# Nanobody replacements against an Elusimicrobiota metallopeptidase

The starting design is a 120-residue nanobody (VHH) that sits, mainly through CDR3, on a metallopeptidase family protein from an Elusimicrobiota bacterium. Nothing here is measured in the lab: every structure and effect comes from computational prediction.

Target sequence, possibly a single domain: MDMNQFEKIIEEAFNRIPRKFKKILEKENIRLLPRESVPAAVKDKFKNSIVFGVFIGVPHNKRSIFNIQSEPTRIELYKESFVMAFTEQEEMETQIIKTVIHEIGHYFGFSEDELRNYLV

Starting design: QVQLQESGGGLVQAGGSLRLSCAASGSISSIIGMDWDRQAPGKQRELVATITSGGSTKYADSVKGRFTISRDNAKNTVYLQMNSLKPEDTAVYYCNAFLDDSGGYWVLYWGQGTQVTVSS

Backbone model:
Amino acid sequence: MDMNQFEKIIEEAFNRIPRKFKKILEKENIRLLPRESVPAAVKDKFKNSIVFGVFIGVPHNKRSIFNIQSEPTRIELYKESFVMAFTEQEEMETQIIKTVIHEIGHYFGFSEDELRNYLV
Amino acid sequence: QVQLQESGGGLVQAGGSLRLSCAASGSISSIIGMDWDRQAPGKQRELVATITSGGSTKYADSVKGRFTISRDNAKNTVYLQMNSLKPEDTAVYYCNAFLDDSGGYWVLYWGQGTQVTVSS
Repeated sequence: MDMNQFEKIIEEAFNRIPRKFKKILEKENIRLLPRESVPAAVKDKFKNSIVFGVFIGVPHNKRSIFNIQSEPTRIELYKESFVMAFTEQEEMETQIIKTVIHEIGHYFGFSEDELRNYLV
Repeated sequence: QVQLQESGGGLVQAGGSLRLSCAASGSISSIIGMDWDRQAPGKQRELVATITSGGSTKYADSVKGRFTISRDNAKNTVYLQMNSLKPEDTAVYYCNAFLDDSGGYWVLYWGQGTQVTVSS
């Protein structure tokens, strides 16, 4: 799988999200960022694990007028982690889609039951 | 960090039962799914059972009707009830968890495994 294929799968997952949430992501400039691999600093933090992605930004439970943060909010996804974890292409694509939907859903506070409606 | 601790393995006679437990602890925001794999000597690792956060389950054909996966969300623990055990069930059983940690990372973790030995 190359980065162009990975990006297209991420776009497909994003298109499954309800329009009202897409508008909020655009308004708040929240970016979905595909990456080739997990940064070394992140790898060092995790043992016996494969890191597929991360949400970077102000935590929902700590967001307040007194906790203003300047760092852009973003979601990063790591192509090589999916390649390492899944041997079959169709399974890998399914897991990429599930990961994107789940990360966005947690940002908006979706329950796991609500997220199931968007999974393939 | 998240840690997975398997327990409940051991030696049992054919036709007997064992219950495996896997407790997830540490900086966990939510658990998306948990599963059990096994690896017999000289064989490839295979999926045994999976359970999602919503309670949906899937089983390998070789264990359907004999094994039951369940979870206790309050304890972040998954169980594998193994009934009517056969010598071919002898393996190291591994717990895996697919989760969102408190740092915003989406990660697959695995445990160290627990030995199950079924004597004839």

Numbering runs sequentially along each chain, not by an antibody scheme. Binder Gly104, Trp106, Leu108 and framework Trp110 form backbone hydrogen bonds along the target's Asn48–Phe55 stretch, which is mostly strand. Binder Tyr105, Val107 and Tyr109 gather around target Phe46, while Phe98, Trp106 and Leu108 cover target Phe52. CDR1 and CDR2 reach the helical target residues His102 and Glu112, respectively.

Each variant is built on, and compared with, the best design so far, called the working design.

## 1. D100Q/S102P

With D100Q/S102P, predicted affinity falls. In the binder's CDR3, Asp100 only grazes target His106, and Ser102 has no lasting contact. The variant cannot be placed reliably, so the cause is unclear and neither replacement is kept.

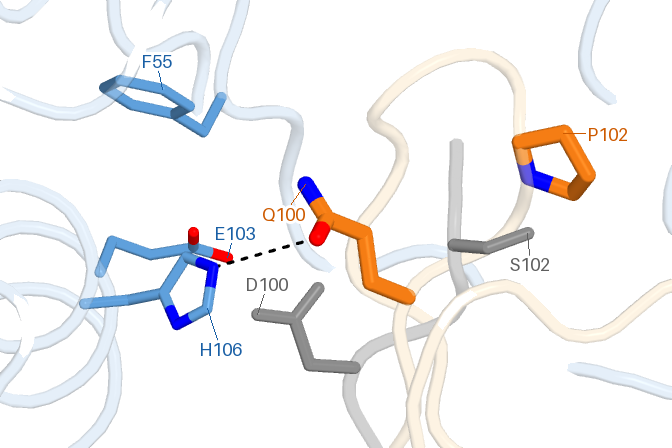
D100Q/S102P near target Phe55, Glu103 and His106, with old side chains in gray, new ones in orange and target residues in blue. Each close-up shows one of several predicted models, with close polar atoms joined by dashes; the text counts only contacts that most of the models share.

## 2. S102D

One would expect the S102D variant to bind more weakly. Binder Ser102 has no contact to lose, yet the modelled complex becomes uncertain. A third consecutive aspartate may disturb the loop or be repelled by acidic target residues.

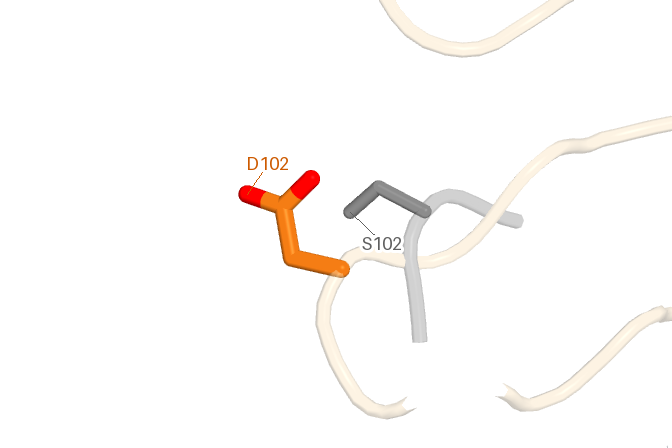
S102D, with no target residue close enough to be drawn.

## 3. F98W/D100N

Should F98W/D100N be made, recognition is predicted to deteriorate. The pair enlarges the binder's ring on target Phe52 and removes a charge beside target His106. No dependable pose emerges to separate their effects.

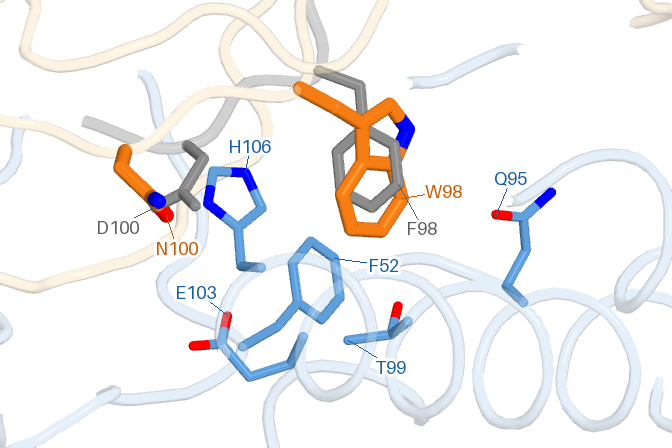
F98W/D100N with target Phe52, Gln95, Thr99, Glu103 and His106.

## 4. D100N/G103I

With D100N/G103I, affinity is expected to drop. Binder Gly103 only brushes target Val54 and Phe55, and a branched isoleucine could restrict the loop there. The pose is uncertain, however, and D100N may also contribute.

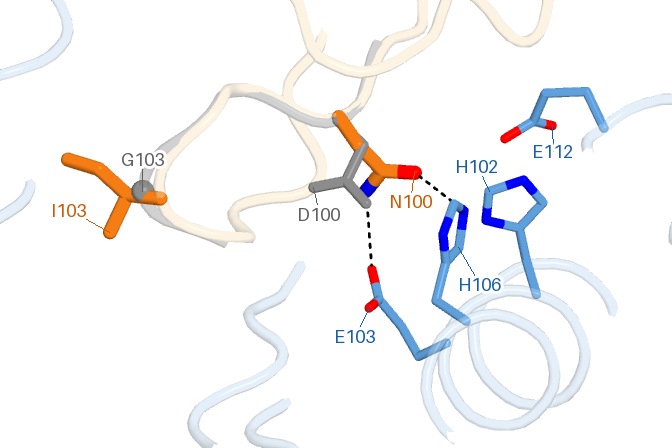
D100N/G103I with target His102, Glu103, His106 and Glu112.

## 5. I32G/Y105F

The I32G/Y105F variant is expected to bind less tightly. It removes the CDR1 side chain resting on target His102, and the hydroxyl of the CDR3 ring lying against target Val42, Phe46 and Val54. Either loss could matter, and no clear pose is found. The starting design remains the working design.

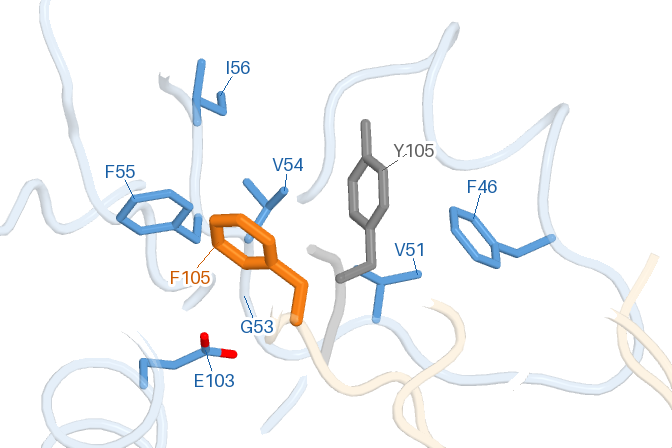
Y105F, laid onto the earlier design's pose, near target Phe46, Val51, Val54 and Phe55.

## 6. I32S/G54W/D100Q/V107L

Should I32S/G54W/D100Q/V107L be made, predicted recognition improves greatly. Binder Ser32 keeps isoleucine's contact with target His102 and adds hydrogen bonds to it and to Glu112. In CDR2, where glycine hardly reached target Arg116, Trp54 lays a broad ring against Arg116 and Leu119.

Binder Gln100, longer than aspartate and neutral, now packs against and hydrogen-bonds to target His106. Binder Leu107 retains target Phe46 and Val51 but gives up Ser49, and binder Tyr109 leaves Phe46. Better coverage of the target's helical side plausibly explains the gain, though no single replacement can be credited. All four enter the working design.

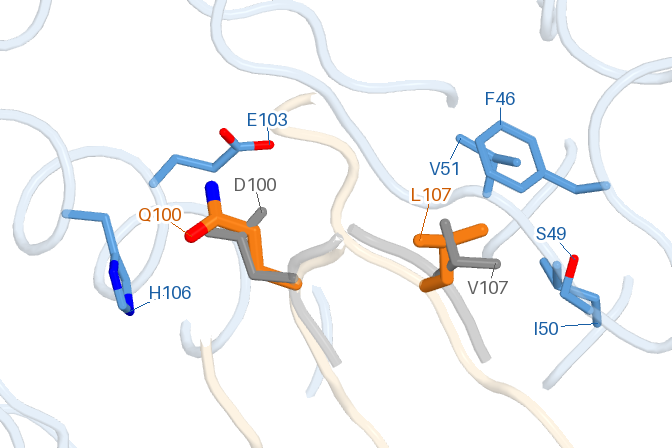
V107L and D100Q with target Phe46, Ser49, Val51, Glu103 and His106.

## 7. S32N/F98N/G103S/Y105K

With S32N/F98N/G103S/Y105K, predicted affinity falls sharply. Binder Phe98, which now spans target Phe52, Gln95, Lys98, Thr99 and His102, loses its ring, as does Tyr105. Polar side chains probably suit these packing sites poorly. Without a reliable pose, the changes at hydrogen-bonding Ser32 and flexible Gly103 in the binder cannot be excluded.

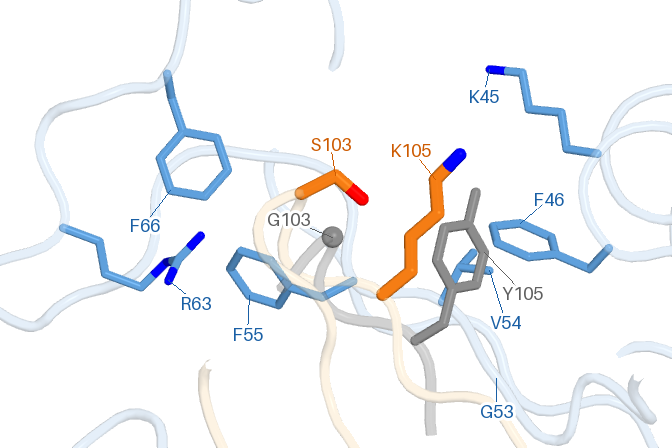
Y105K and G103S near target Lys45, Phe46, Val54 and Phe55.

## 8. Y109G

One would expect the Y109G variant to bind far more weakly. Binder Tyr109 packs only on target Ser49, too little to explain the loss of a well-defined pose. Glycine may loosen the backbone between binder Leu108 and Trp110, both of which pair with the target.

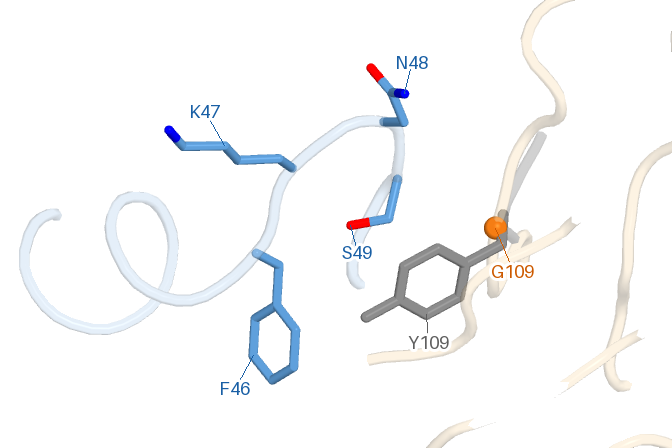
Y109G, laid onto the earlier design's pose, beside target Phe46, Lys47, Asn48 and Ser49.

## 9. Y105K/L108N

Should Y105K/L108N be made, predicted recognition deteriorates severely. The binder gains a charge facing target Val42, Phe46, Val51 and Val54, and an amide in place of the leucine on target Phe52. Both plausibly mismatch these nonpolar surfaces, but the variant has no trustworthy pose to confirm it.

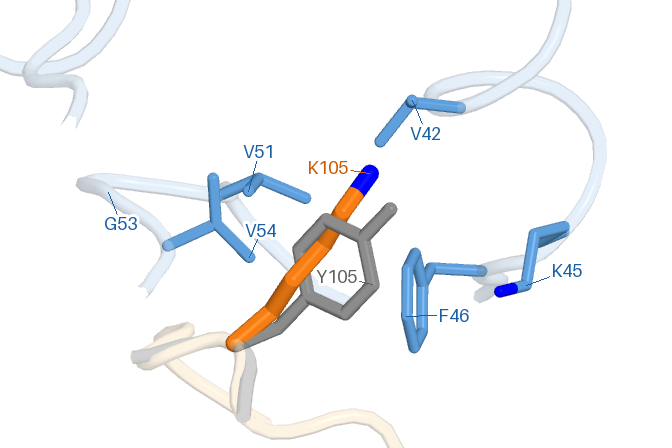
Y105K, laid onto the earlier design's pose, among target Val42, Phe46, Val51 and Val54.

## 10. G104V/Y105F

With G104V/Y105F, affinity is expected to drop steeply. Binder Gly104 pairs with the backbone of target Phe55, and valine may strain that geometry. The neighboring ring also loses its hydroxyl, and the uncertain pose leaves both explanations open. The working design is still variant 6.

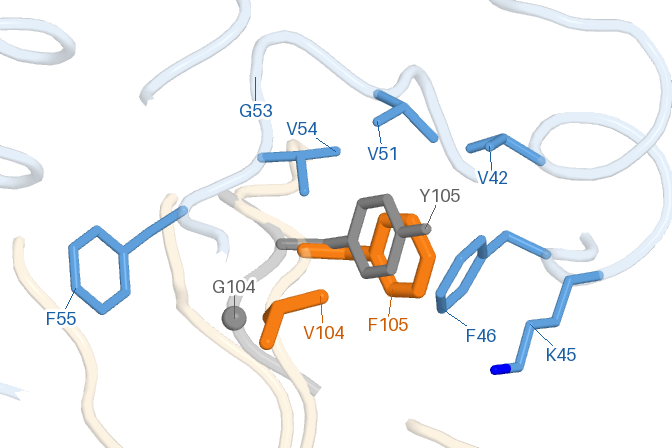
Y105F and G104V with target Val42, Phe46, Val54 and Phe55.

## 11. S102P

The S102P variant is expected to bind more tightly. Where serine had no steady contact, the backbone of binder Pro102 hydrogen-bonds to target His106. Binder Gln100 loses its own bond to that histidine, and Tyr109 returns to target Phe46.

Proline may hold the loop in a suitable shape. It is carried forward, and the contrast with variant 1, which also paired it with Gln100, suggests that its value depends on the rest of the binder.

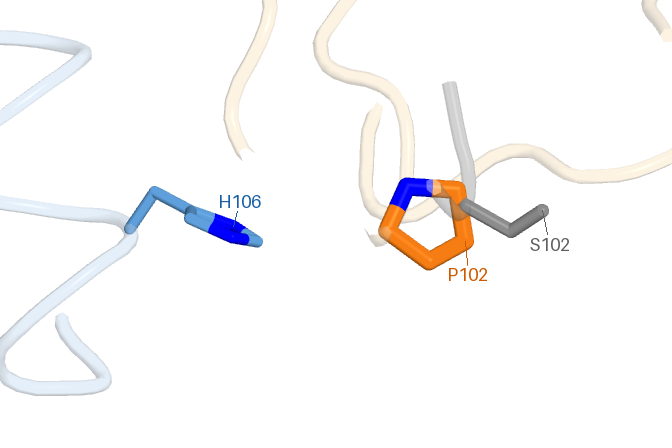
S102P beside target His106.

## 12. G33A/Y109R

Should G33A/Y109R be made, recognition is predicted to improve. Binder Tyr109 packed on target Phe46, Asn48 and Ser49. Arginine keeps the Asn48 contact and hydrogen-bonds to the backbone of target Lys47, so a long polar side chain seems to suit this loop. Binder position 33 has no lasting contact either way, but alanine could help by steadying CDR1. Both join the working design.

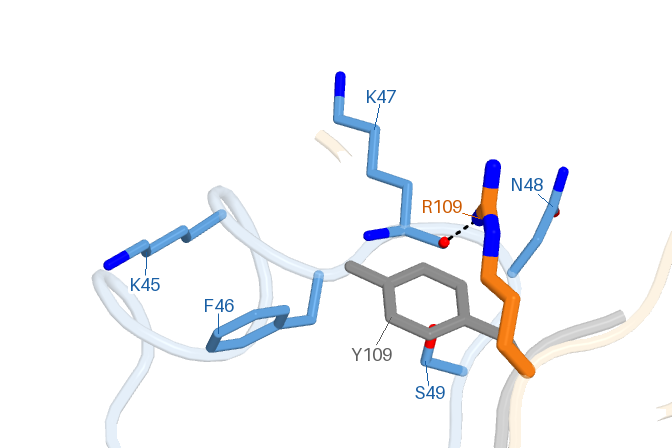
Y109R with target Lys45, Phe46, Lys47, Asn48 and Ser49.

## 13. S32H/Q100Y

With S32H/Q100Y, predicted affinity decreases. Binder His32 preserves serine's bonds to target His102 and Glu112. Binder Tyr100 still packs on target His106 but lacks the hydrogen bond that Gln100 now makes to target Glu103.

Binder Trp54 also leaves target Leu119. These losses may outweigh new contacts from binder Phe98 to target Phe86 and from binder Trp106 to target Thr99. Neither replacement is kept.

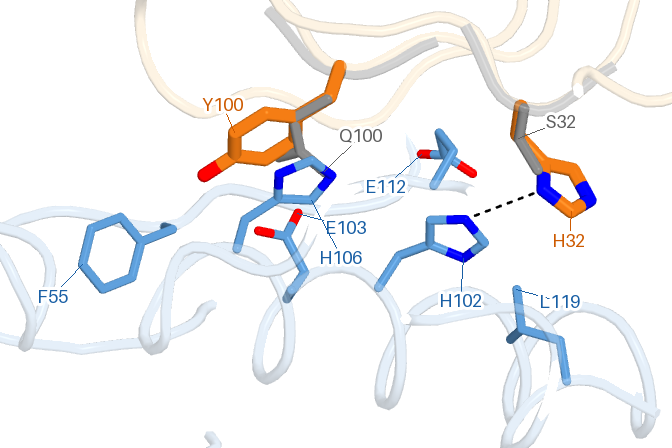
S32H/Q100Y with target His102, Glu103, His106, Glu112 and Leu119.

## 14. L108Y

One would expect the L108Y variant to bind about as tightly as the working design. Binder Tyr108, like leucine, pairs with the backbone of target Ile50 and packs on Phe52, so either large side chain seems adequate. Binder Arg109 gains a hydrogen bond to target Ser49 without evident benefit. Leucine stays.

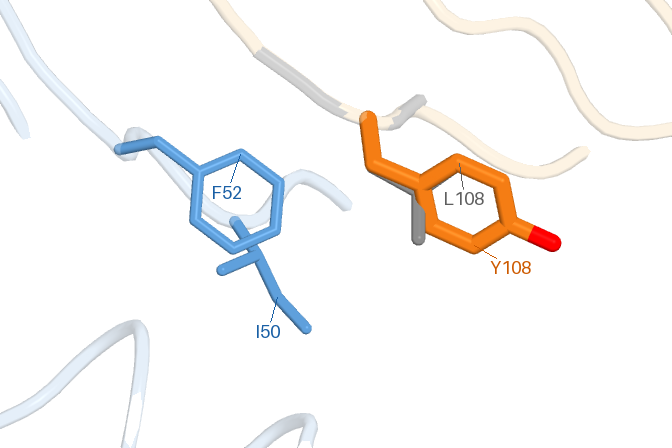
L108Y beside target Ile50 and Phe52.

## 15. G104L

Should G104L be made, predicted recognition worsens. Binder Leu104 keeps the backbone bond to target Phe55 and adds packing on Phe55, His106 and Tyr107, so lost contacts do not explain the result. The loop may need glycine's small size or backbone freedom, which would also fit variant 10. Glycine stays.

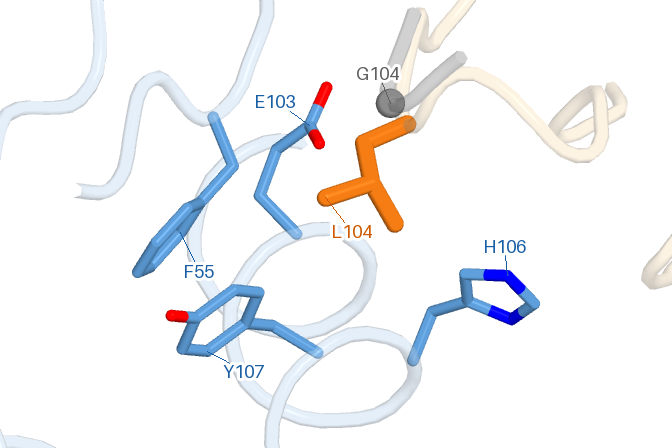
G104L with target Phe55, Glu103, His106 and Tyr107.

## 16. Q100A/G104S/Y105W/L107I

With Q100A/G104S/Y105W/L107I, affinity is expected to fall heavily. Binder Ala100 loses the bond to target Glu103 and scarcely reaches His106. The other replacements preserve their contacts: Ser104 with the backbone of target Phe55, Ile107 with target Phe46 and Val51, and Trp105 with the nonpolar patch, now extending to target Tyr78. Losing the binder's glutamine and glycine is a plausible cause, though neither is isolated here. The working design remains variant 12.

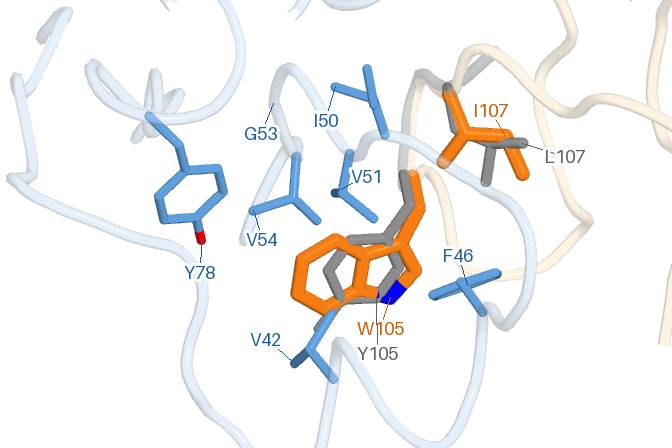
Y105W and L107I with target Val42, Phe46, Val51, Val54 and Tyr78.

## 17. F98W/L108Y

The F98W/L108Y variant is expected to bind more tightly. Binder Trp98 packs on target Phe52, as phenylalanine did, while Tyr108 keeps its backbone bond to target Ile50 but no longer packs on Phe52. Binder Arg109 again bonds to target Ser49.

Since L108Y alone made little difference, the gain probably comes from Trp98, alone or together with Tyr108. The larger ring may cover Phe52 better, although the contacts do not establish this, and variant 3 shows that it does not help in every setting. Both are kept.

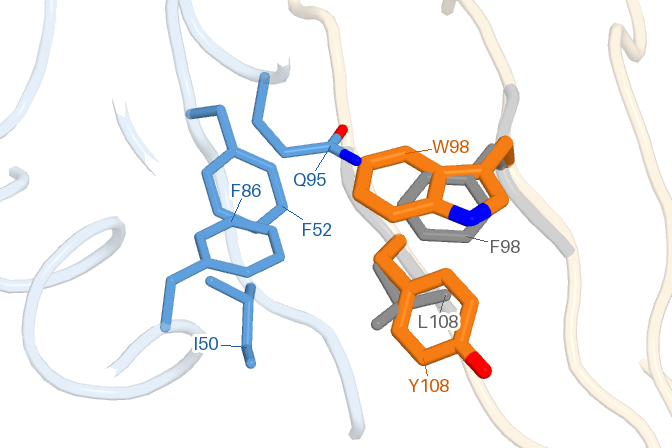
L108Y and F98W with target Ile50, Phe52, Phe86 and Gln95.

## The resulting design

Variant 17 is the best overall, carrying I32S/G33A/G54W/F98W/D100Q/S102P/V107L/L108Y/Y109R. Its interface is modelled with confidence, and its predicted binding is far stronger than the starting design's.

Final design: QVQLQESGGGLVQAGGSLRLSCAASGSISSISAMDWDRQAPGKQRELVATITSWGSTKYADSVKGRFTISRDNAKNTVYLQMNSLKPEDTAVYYCNAWLQDPGGYWLYRWGQGTQVTVSS

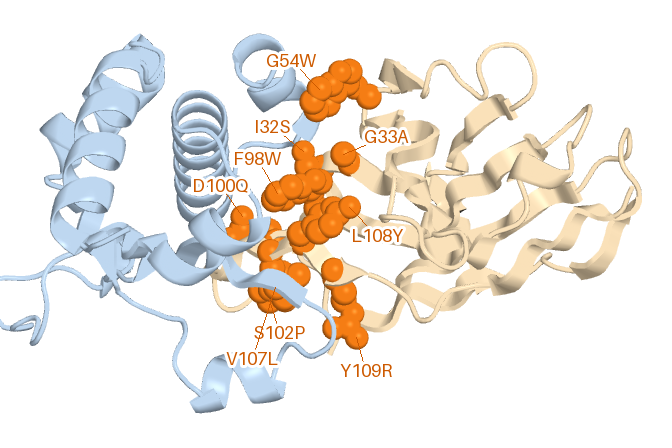
The whole final complex, with the target in pale blue, the binder in pale orange and side chains that differ from the start as orange spheres.

## What this target wants

The predictions favor a binder that pairs its backbone with target Asn48–Phe55 through positions 104, 106, 108 and 110, with glycine at 104. Around this pairing they favor hydrophobic cover: binder Tyr105 and Leu107 on the patch containing target Phe46 and Val51, and Trp98 and Trp106 on target Phe52. Binder position 108 accepts leucine or tyrosine.

On the helical side, the favored designs place a small polar Ser32 by target His102 and Glu112, a neutral Gln100 by target Glu103 and His106, and a broad Trp54 on target Arg116 and Leu119. With these present, binder Pro102 helps. At the other end, binder Arg109 suits the backbone of the target's loop. Most of these replacements arrive in groups, so their individual shares are uncertain.

Single replacements argue against aspartate at binder position 102, leucine at 104 and glycine at 109. Combined ones suggest avoiding small polar or charged residues at 98, 105 and 108. Every variant that replaces binder Gly103 or Tyr105 fares worse, though always alongside other changes. Extra contacts alone do not ensure better predicted binding.